Mutating a helical minibinder against RecR

The target was the bacterial recombination protein RecR.

Target sequence: MCNILTHEDPCALCADPRRQDDLLCVVEESLDVGAIERTTRYPGRYHVLGHVLSPLDGIGPDELNLAQLLTRVKEGTIREVIVATNPTVEGEATAAYIARLLKPLNVIVSRIATGLPVGGDLEYADEVTMARSLEGRREL

Starting binder sequence: NSEIREIFLIQYETILRMIRELDEEERRLETERDTRRTRRRRRRIKAEKKKLRRKKRKFARILLQ

The predicted pose of the binder on its target:
Amino acid sequence: MCNILTHEDPCALCADPRRQDDLLCVVEESLDVGAIERTTRYPGRYHVLGHVLSPLDGIGPDELNLAQLLTRVKEGTIREVIVATNPTVEGEATAAYIARLLKPLNVIVSRIATGLPVGGDLEYADEVTMARSLEGRREL
Amino acid sequence: NSEIREIFLIQYETILRMIRELDEEERRLETERDTRRTRRRRRRIKAEKKKLRRKKRKFARILLQ
């Protein structure tokens, strides 16, 4: 389950059998899925967190959809988790936390590269900038 | 509460890294041609570093308790 906000039980992306099962992209919000899809360069599936770590606002790990993420990774088909949270303090810290959480599970955890200014939102990135950020991702 | 403290540490380290990255970009811009675009980016870098330094101080105070 990708946790994308839709009115249908499965979303079209989750139901698409052409998607690679070994590649998972973690995003903050459902709208970020659209930004990545516009690149036409991402062949994997998605996991939507719904939040980012924000301890000053009372949002800790229990508020993120991490149990479902762990379950998906433990099922054993996923080889790489790309963390595509926004390049903000909260988004970068969330990426670091996820990398730590998944470290014992024998998967590659990577982070999209900067083609985006610090403080920017993925939702508003143009498709070329997003594609370059995915291509330039680095392992955490 | 060691998990919460660890999350504060992760965010503090993230802030430090983001400041370093902005410092590096600012240095690169100093060697580029002085245009309206580069001047605007330098102003935005300074504003962003100011926000990050304020947040850094908040987390430092919490972490030193």
């Amino acid at each position: 389950m990708c946790n994308i906000l839709t009115h249908e039980d499965p979303c079209a992306l989750c139901a698409d059998p052409r998607r690679q099962d070994d590649l998972l992209c973690v995003v903050e919000e459902s709208l970020d899925v659209g930004a990545i899809e516009r690149t036409t360069r991402y062949p994997g599936r998605y996991h939507v967190l719904g939040h980012v770590l924000s301890p000053l606002d009372g949002i800790g790990p229990d508020e993120l959809n991490l149990a479902q993420l762990l379950t998906r990774v433990k099922e054993g088909t996923i080889r790489e988790v790309i963390v595509a949270t926004n390049p903000t303090v909260e988004g970068e810290a969330t990426a670091a936390y996820i990398a730590r959480l998944l470290k014992p599970l024998n998967v590659i955890v990577s982070r999209i590269a900067t083609g985006l200014p610090v403080g920017g939102d993925l939702e508003y990135a143009d498709e070329v900038t997003m594609a370059r950020s995915l291509e330039g991702r680095r392992e955490l | 509460n060691s998990e919460i403290r660890e999350i504060f540490l992760i965010q503090y380290e993230t802030i430090l890294r983001m400041i370093r990255e902005l410092d590096e970009e600012e240095r690169r811009l100093e060697t580029e041609r002085d245009t309206r675009r580069t001047r605007r980016r330098r102003r935005r870098i300074k504003a962003e570093k100011k926000k990050l330094r304020r947040k850094k101080r908040k987390f430092a105070r919490i972490l030193l308790q």

All the structures and binding outcomes below came from a model's predictions, and none was measured in an experiment.

The first mutant was I15Y/E48D, which put an aromatic ring in the binder's first helix and shortened an acid in its second. The model could not place the starting design on RecR with confidence, so neither old residue had known contacts. The mutant was predicted to be less likely to bind than its parent, meaning the best design so far. Its placement was uncertain too, leaving the drop unexplained.

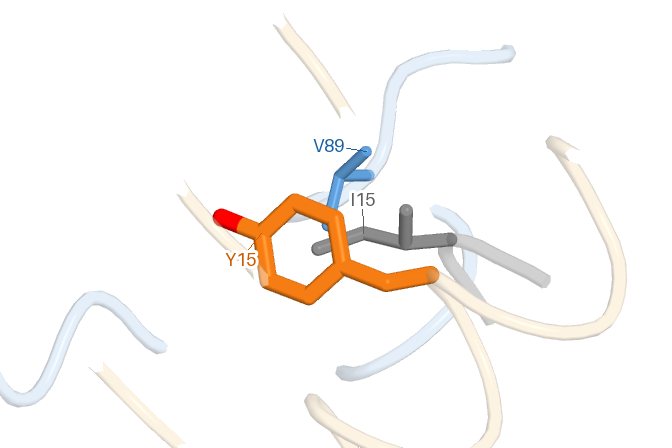
Binder mutation I15Y is shown with target V89, with the old side chain in gray, the new one in orange and the target residue in blue. The close-ups each come from a single predicted structure, whose polar contacts are dashed; some don't hold up in repeat predictions, and the text doesn't count them.

E6D/K55A shortened an acid in helix 1 and cut a helix 2 lysine back to a methyl group, again at positions with no known partners. By the model, the chance of binding stayed about the same. No reliable binding mode emerged, and the starting design remained the parent.

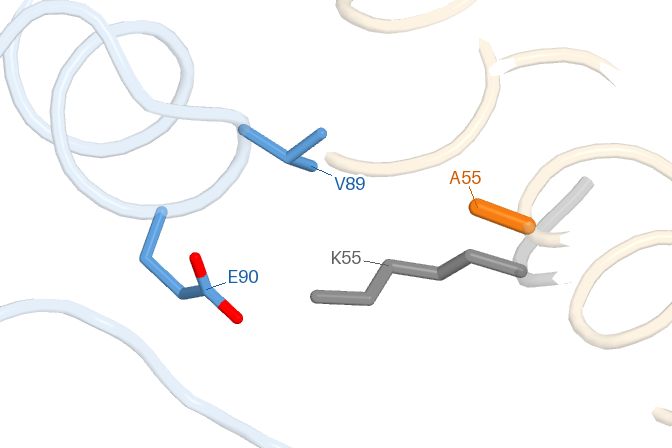
Binder mutation K55A is shown with target V89 and E90.

E3V replaced a glutamate in the binder's N-terminal loop with a small hydrophobic residue. The model rated it about as likely to bind as the parent. Removing this charge was not enough by itself to settle the binder on the target, and the mutation was not kept.

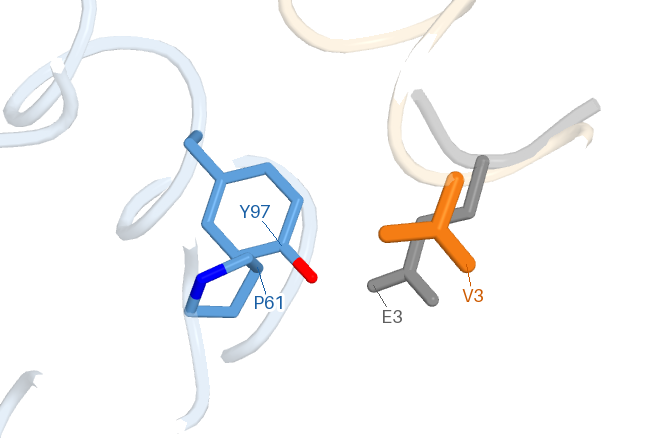
The binder's E3V is drawn with target P61 and Y97.

I7L/Q11R made two changes a turn apart on helix 1, moving the branch point of a hydrophobic side chain and exchanging a neutral amide for a long cation. Binding became less likely in the prediction. With no trustworthy contacts before or after, neither mutation could be singled out.

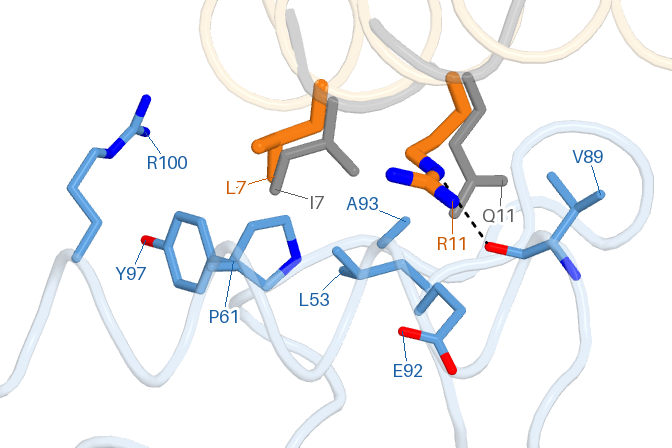
Q11R and I7L are shown with target residues including L53, V89, A93 and Y97, with the old binder superimposed on the new pose.

M18K/R53K put a charge in place of a helix 1 methionine and swapped one basic residue for another in helix 2. This mutant was also less likely to bind, by the model, and could not be placed reliably. Losing the hydrophobic methionine was the bigger chemical change and may have been the cost, but it was not tested alone.

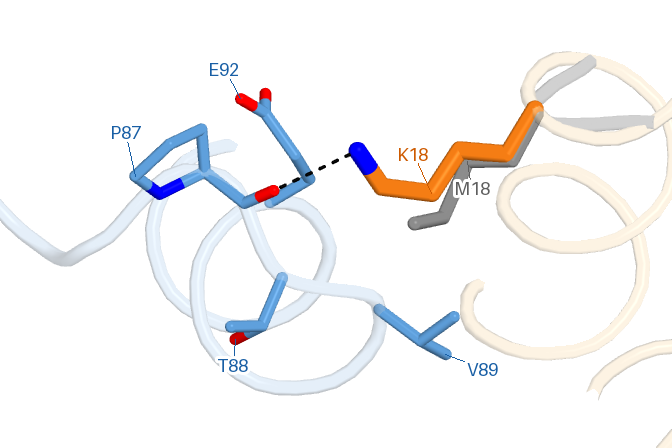
M18K appears with target P87, T88, V89 and E92, with the old binder overlaid on the new pose.

E6Y/L52V traded the acid at binder position 6 for an aromatic ring and shortened a helix 2 leucine. The predicted likelihood of binding fell. Valine suits a helix less well than leucine does, which might have contributed, though there was no dependable complex to check that against.

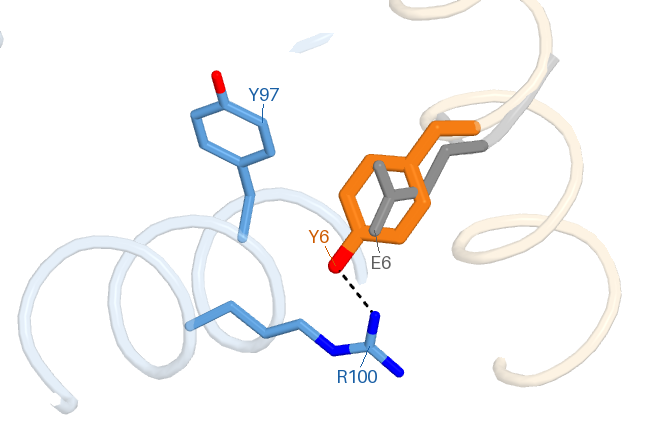
Binder mutation E6Y is shown with target Y97 and R100.

I10L/Q11D altered two neighbors in helix 1, reshaping a hydrophobic side chain and introducing a short acid. The model judged it less likely to bind and gave no firm contacts. Both a positive and a negative charge at binder position 11 had now accompanied a decline, though each came with a second mutation.

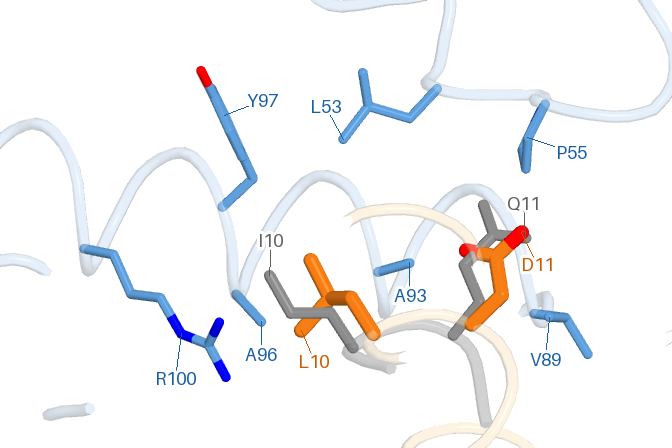
The binder's Q11D and I10L are drawn with target residues including L53, P55, A93, Y97 and R100.

I10P/K55Y placed a proline within helix 1 and a tyrosine on helix 2. It came out less likely to bind than the parent in the model. Its position on the target was unresolved, but proline lacks the backbone NH that a helix uses for hydrogen bonding, so a disturbed helix 1 was a plausible cause.

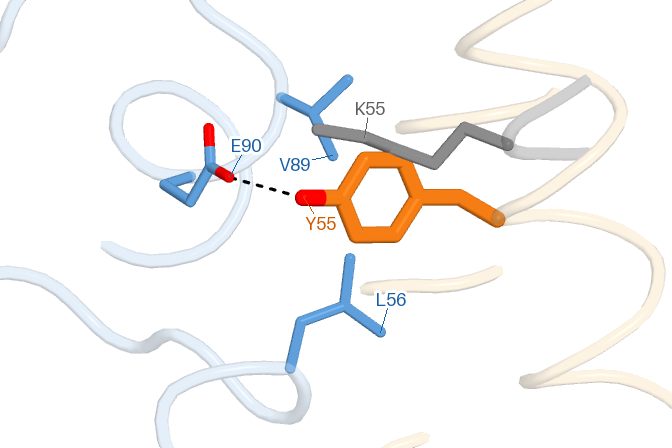
Binder mutation K55Y is shown with target L56, V89 and E90.

E48R/K55L changed only helix 2, reversing one charge and replacing another with a hydrophobic side chain. The predicted chance of binding was essentially unchanged, and the binder still had no settled site. The mutations could each have been neutral, or their effects could have cancelled.

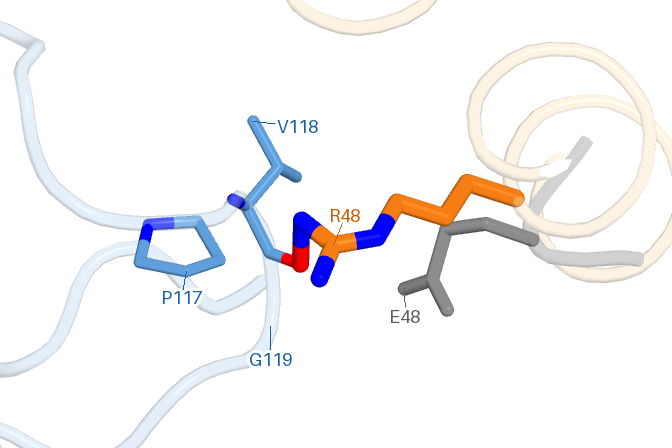
The binder's E48R appears with target P117, V118 and G119.

M18A/R41W trimmed the helix 1 methionine and put a bulky tryptophan in place of a helix 2 arginine. The model found binding neither more nor less likely, and the contacts remained unknown. Alanine at binder position 18 seemed easier to accept than lysine had been, although the different partner mutations clouded that comparison.

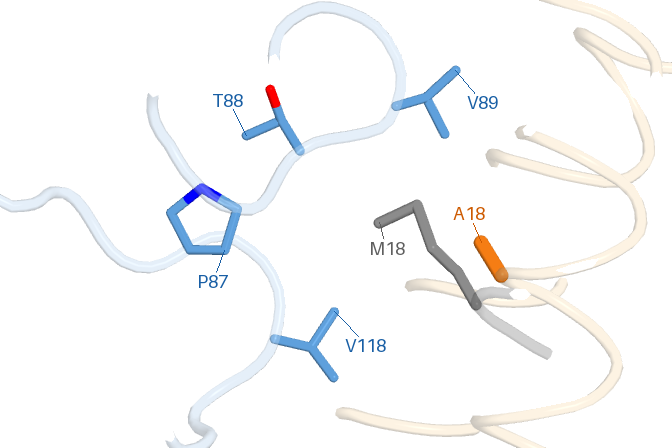
Binder mutation M18A is shown with target P87, T88, V89 and V118.

I10F/Q11K brought an aromatic ring and a positive charge to adjacent positions on helix 1. By the model, it was less likely to bind. No reliable structure explained this, but it was the third decline with a charged residue at binder position 11, which suggested that the position preferred to stay neutral.

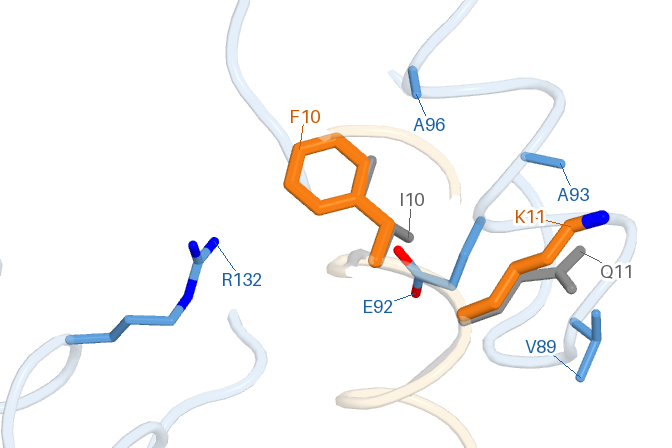
Q11K and I10F are shown with target V89, E92, A93, A96 and R132, with the old binder superimposed on the new pose.

K55I replaced the helix 2 lysine with a branched hydrophobic residue and changed nothing else. It left the predicted likelihood of binding about where it was. The lysine's charge appeared dispensable, but isoleucine did not produce a well-defined complex either.

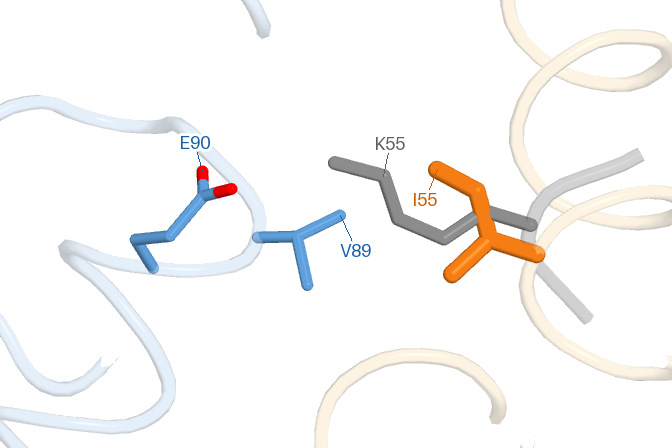
The binder's K55I is drawn with target V89 and E90.

T14K exchanged a small, neutral helix 1 residue for a long, charged one. The model made this mutant less likely to bind. As a single mutation, it tied the loss to binder position 14, though without credible contacts there was no telling whether size or charge was responsible.

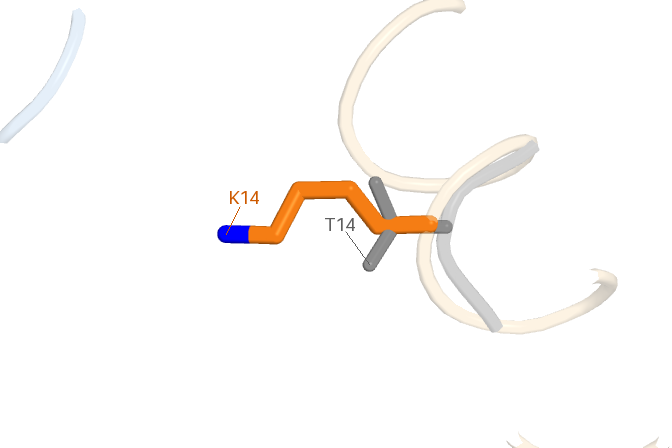
T14K is shown with the old binder overlaid on the new pose and no target residue near enough to draw.

I15M kept a helix 1 position hydrophobic while making its side chain unbranched and more flexible. Binding was predicted to be about as likely as before. The placement stayed uncertain, and the starting design was still the parent.

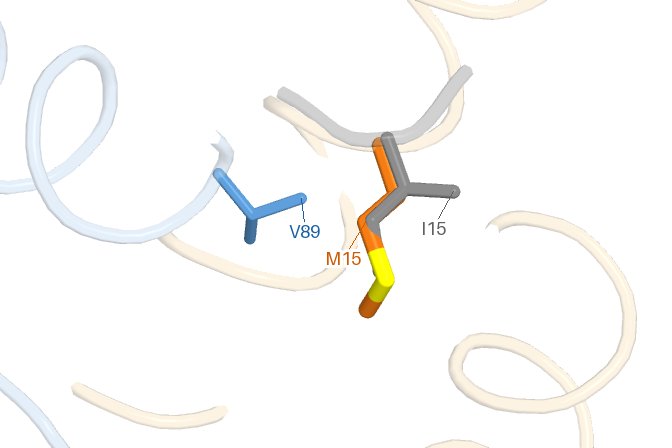
Binder mutation I15M appears with target V89.

E3V/K55L replaced two charged residues with hydrophobic ones, one in the N-terminal loop and one in helix 2, neither having any assignable contact in the parent. This mutant was more likely to bind, by the model, and became the new parent. The binder now had a defined position, with its V3 resting against target P61 and its L55 against target V89. Both partners are nonpolar, so valine and leucine could probably cover them without the cost of stripping water from a charge. E3V had made no real difference alone, nor had K55L alongside E48R, so the gain may have needed both mutations. K55L was never tried by itself, however.

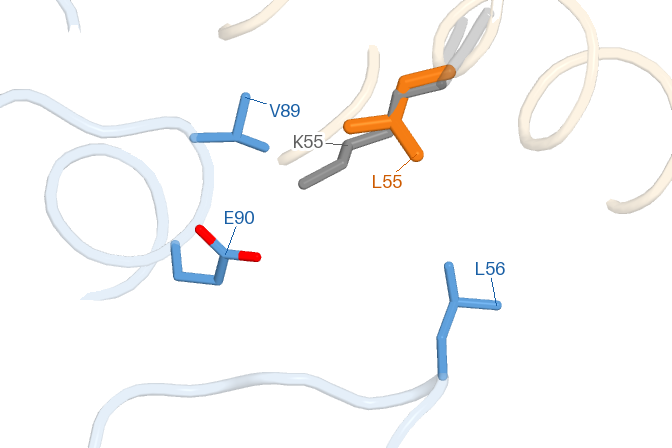
The binder's K55L is shown with target L56, V89 and E90.

Q11T was made on that new parent. In helix 1, the binder's Q11 had hydrogen bonded to the backbone of target L53 and lain against target P55, V89 and A93. The model rated the mutant far more likely to bind, and it was carried forward as the parent. T11 kept the contacts with target P55 and A93 but gave up V89 and the hydrogen bond. Elsewhere, binder T14 now met target A93, binder M18 met target E92 and binder F59 met target P55, while binder L22 lost touch with target V118. The shorter side chain probably let helix 1 sit closer to this mostly nonpolar surface, and the added packing seems to have outweighed the lost bond. A snug, uncharged site would also fit the earlier declines in mutants carrying arginine, aspartate or lysine here.

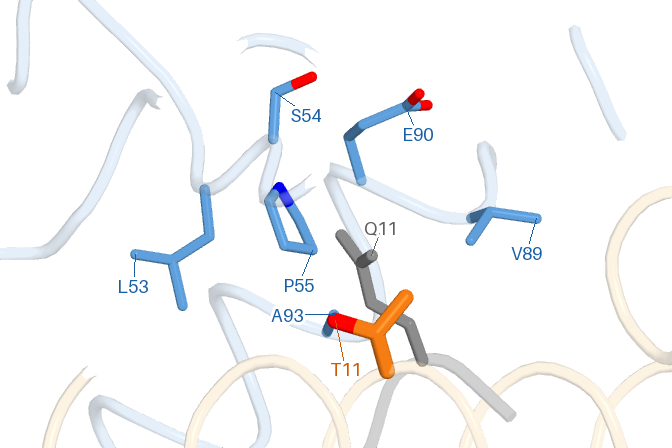
Binder mutation Q11T is drawn with target L53, S54, P55, V89, E90 and A93.

I4P/Y12F put a proline in the N-terminal loop and removed a hydroxyl from a helix 1 ring. Neither old residue had any consistent contact with RecR. The predicted chance of binding rose, and this mutant took over as the parent. Binder P4 only grazed target P61, and F12 still had no steady partner. The more visible change was at binder V3, which left target P61 and settled against P55, G58 and G60. Proline restricts the backbone, so it may have shaped the loop to bring V3 onto that glycine-rich patch, where the lack of side chains allows a close approach. A contribution from Y12F could not be excluded.

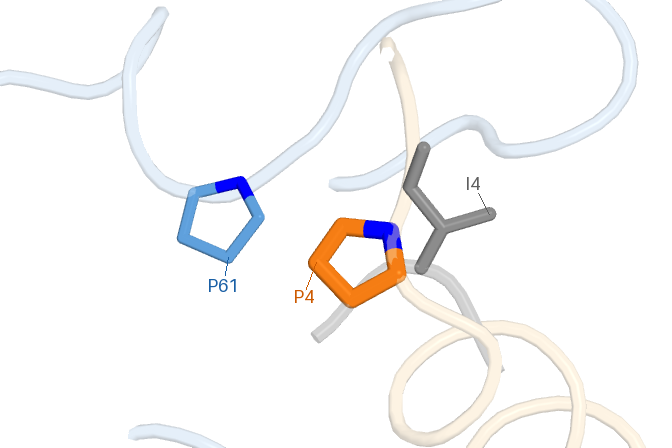
The binder's I4P is shown with target P61.

R41A/F59V shrank two helix 2 residues. Binder R41 had only brushed target P117, whereas F59 had leaned on target P55 and L56. The model saw about the same likelihood of binding, so the parent was retained. A41 made no lasting contact, V59 reached only target L56, and binder T11 lost its contact with target A93. Apparently neither the arginine nor the full reach of the phenylalanine was essential.

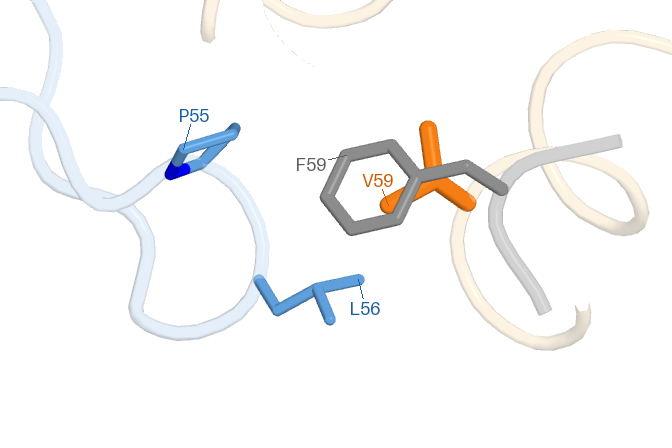
Binder mutation F59V appears with target P55 and L56.

I7L/F59L put a leucine in each helix. Binder I7 had nestled among target L53, P55, P61 and Y97, while F59 had covered target P55 and L56. This mutant was less likely to bind, by the model, and was dropped. L7 held on to target L53 and P55 but lost P61 and Y97, and L59 touched only L56. Binder V3 also came away from target G60, as did T11 from target A93. The previous mutant had tolerated the same losses at positions 59 and 11, so I7L was the likelier cause, although it was not isolated. Isoleucine branches closer to the backbone than leucine and may have filled this hollow better, in keeping with the earlier decline of I7L/Q11R.

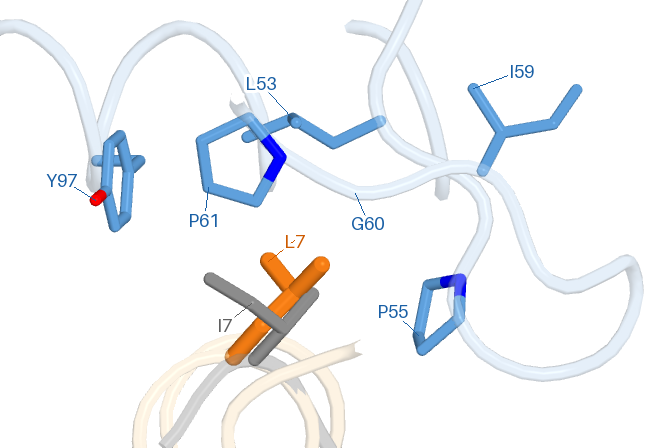
The binder's I7L is drawn with target L53, P55, I59, G60, P61 and Y97.

The best design overall carried E3V/I4P/Q11T/Y12F/K55L. By the model, it was far more likely to bind than the starting design, and its interface was predicted with confidence.

Final binder sequence: NSVPREIFLITFETILRMIRELDEEERRLETERDTRRTRRRRRRIKAEKKKLRRLKRKFARILLQ

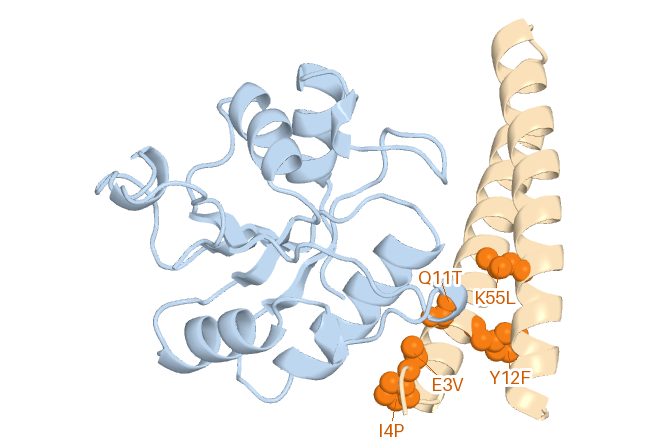
The whole final complex is shown with the target in pale blue, the binder in pale orange and the side chains that differ from the start as orange spheres.

Taken together, the predictions favored a binder that laid compact, uncharged side chains along RecR's L53 to P61 stretch and its V89 to R100 helix. Binder helix 1 carried most of the interface. Isoleucine suited position 7, among target L53, P55, P61 and Y97, and a small, neutral threonine at position 11, against target P55 and A93, gave the clearest gain. Around them, binder F8 touched target P55, I10 touched target A93, Y97 and R100, and T14 touched target E92 and A93, while binder I15 and M18 both reached target V89. Charged residues found complementary partners beside this patch, with binder E6 and E13 forming salt bridges to target R100, and binder R17 to target E92, though none was tested alone.

In the binder's N-terminal loop, the model favored a small hydrophobic residue at position 3, possibly helped by proline at 4, with V3 ending up against target P55 and G58 to G60. Helix 2 seemed more forgiving. Its E48 lay against target V118, and its K58 and F59 against target L56, with valine tolerated at 59. Binder L55 met target V89 when introduced but was not among the final contacts, so its lasting role was unclear. The predictions argued against charge at binder position 11 and lysine at 14 and, more tentatively, against lysine at 18, leucine at 7 and proline inside helix 1.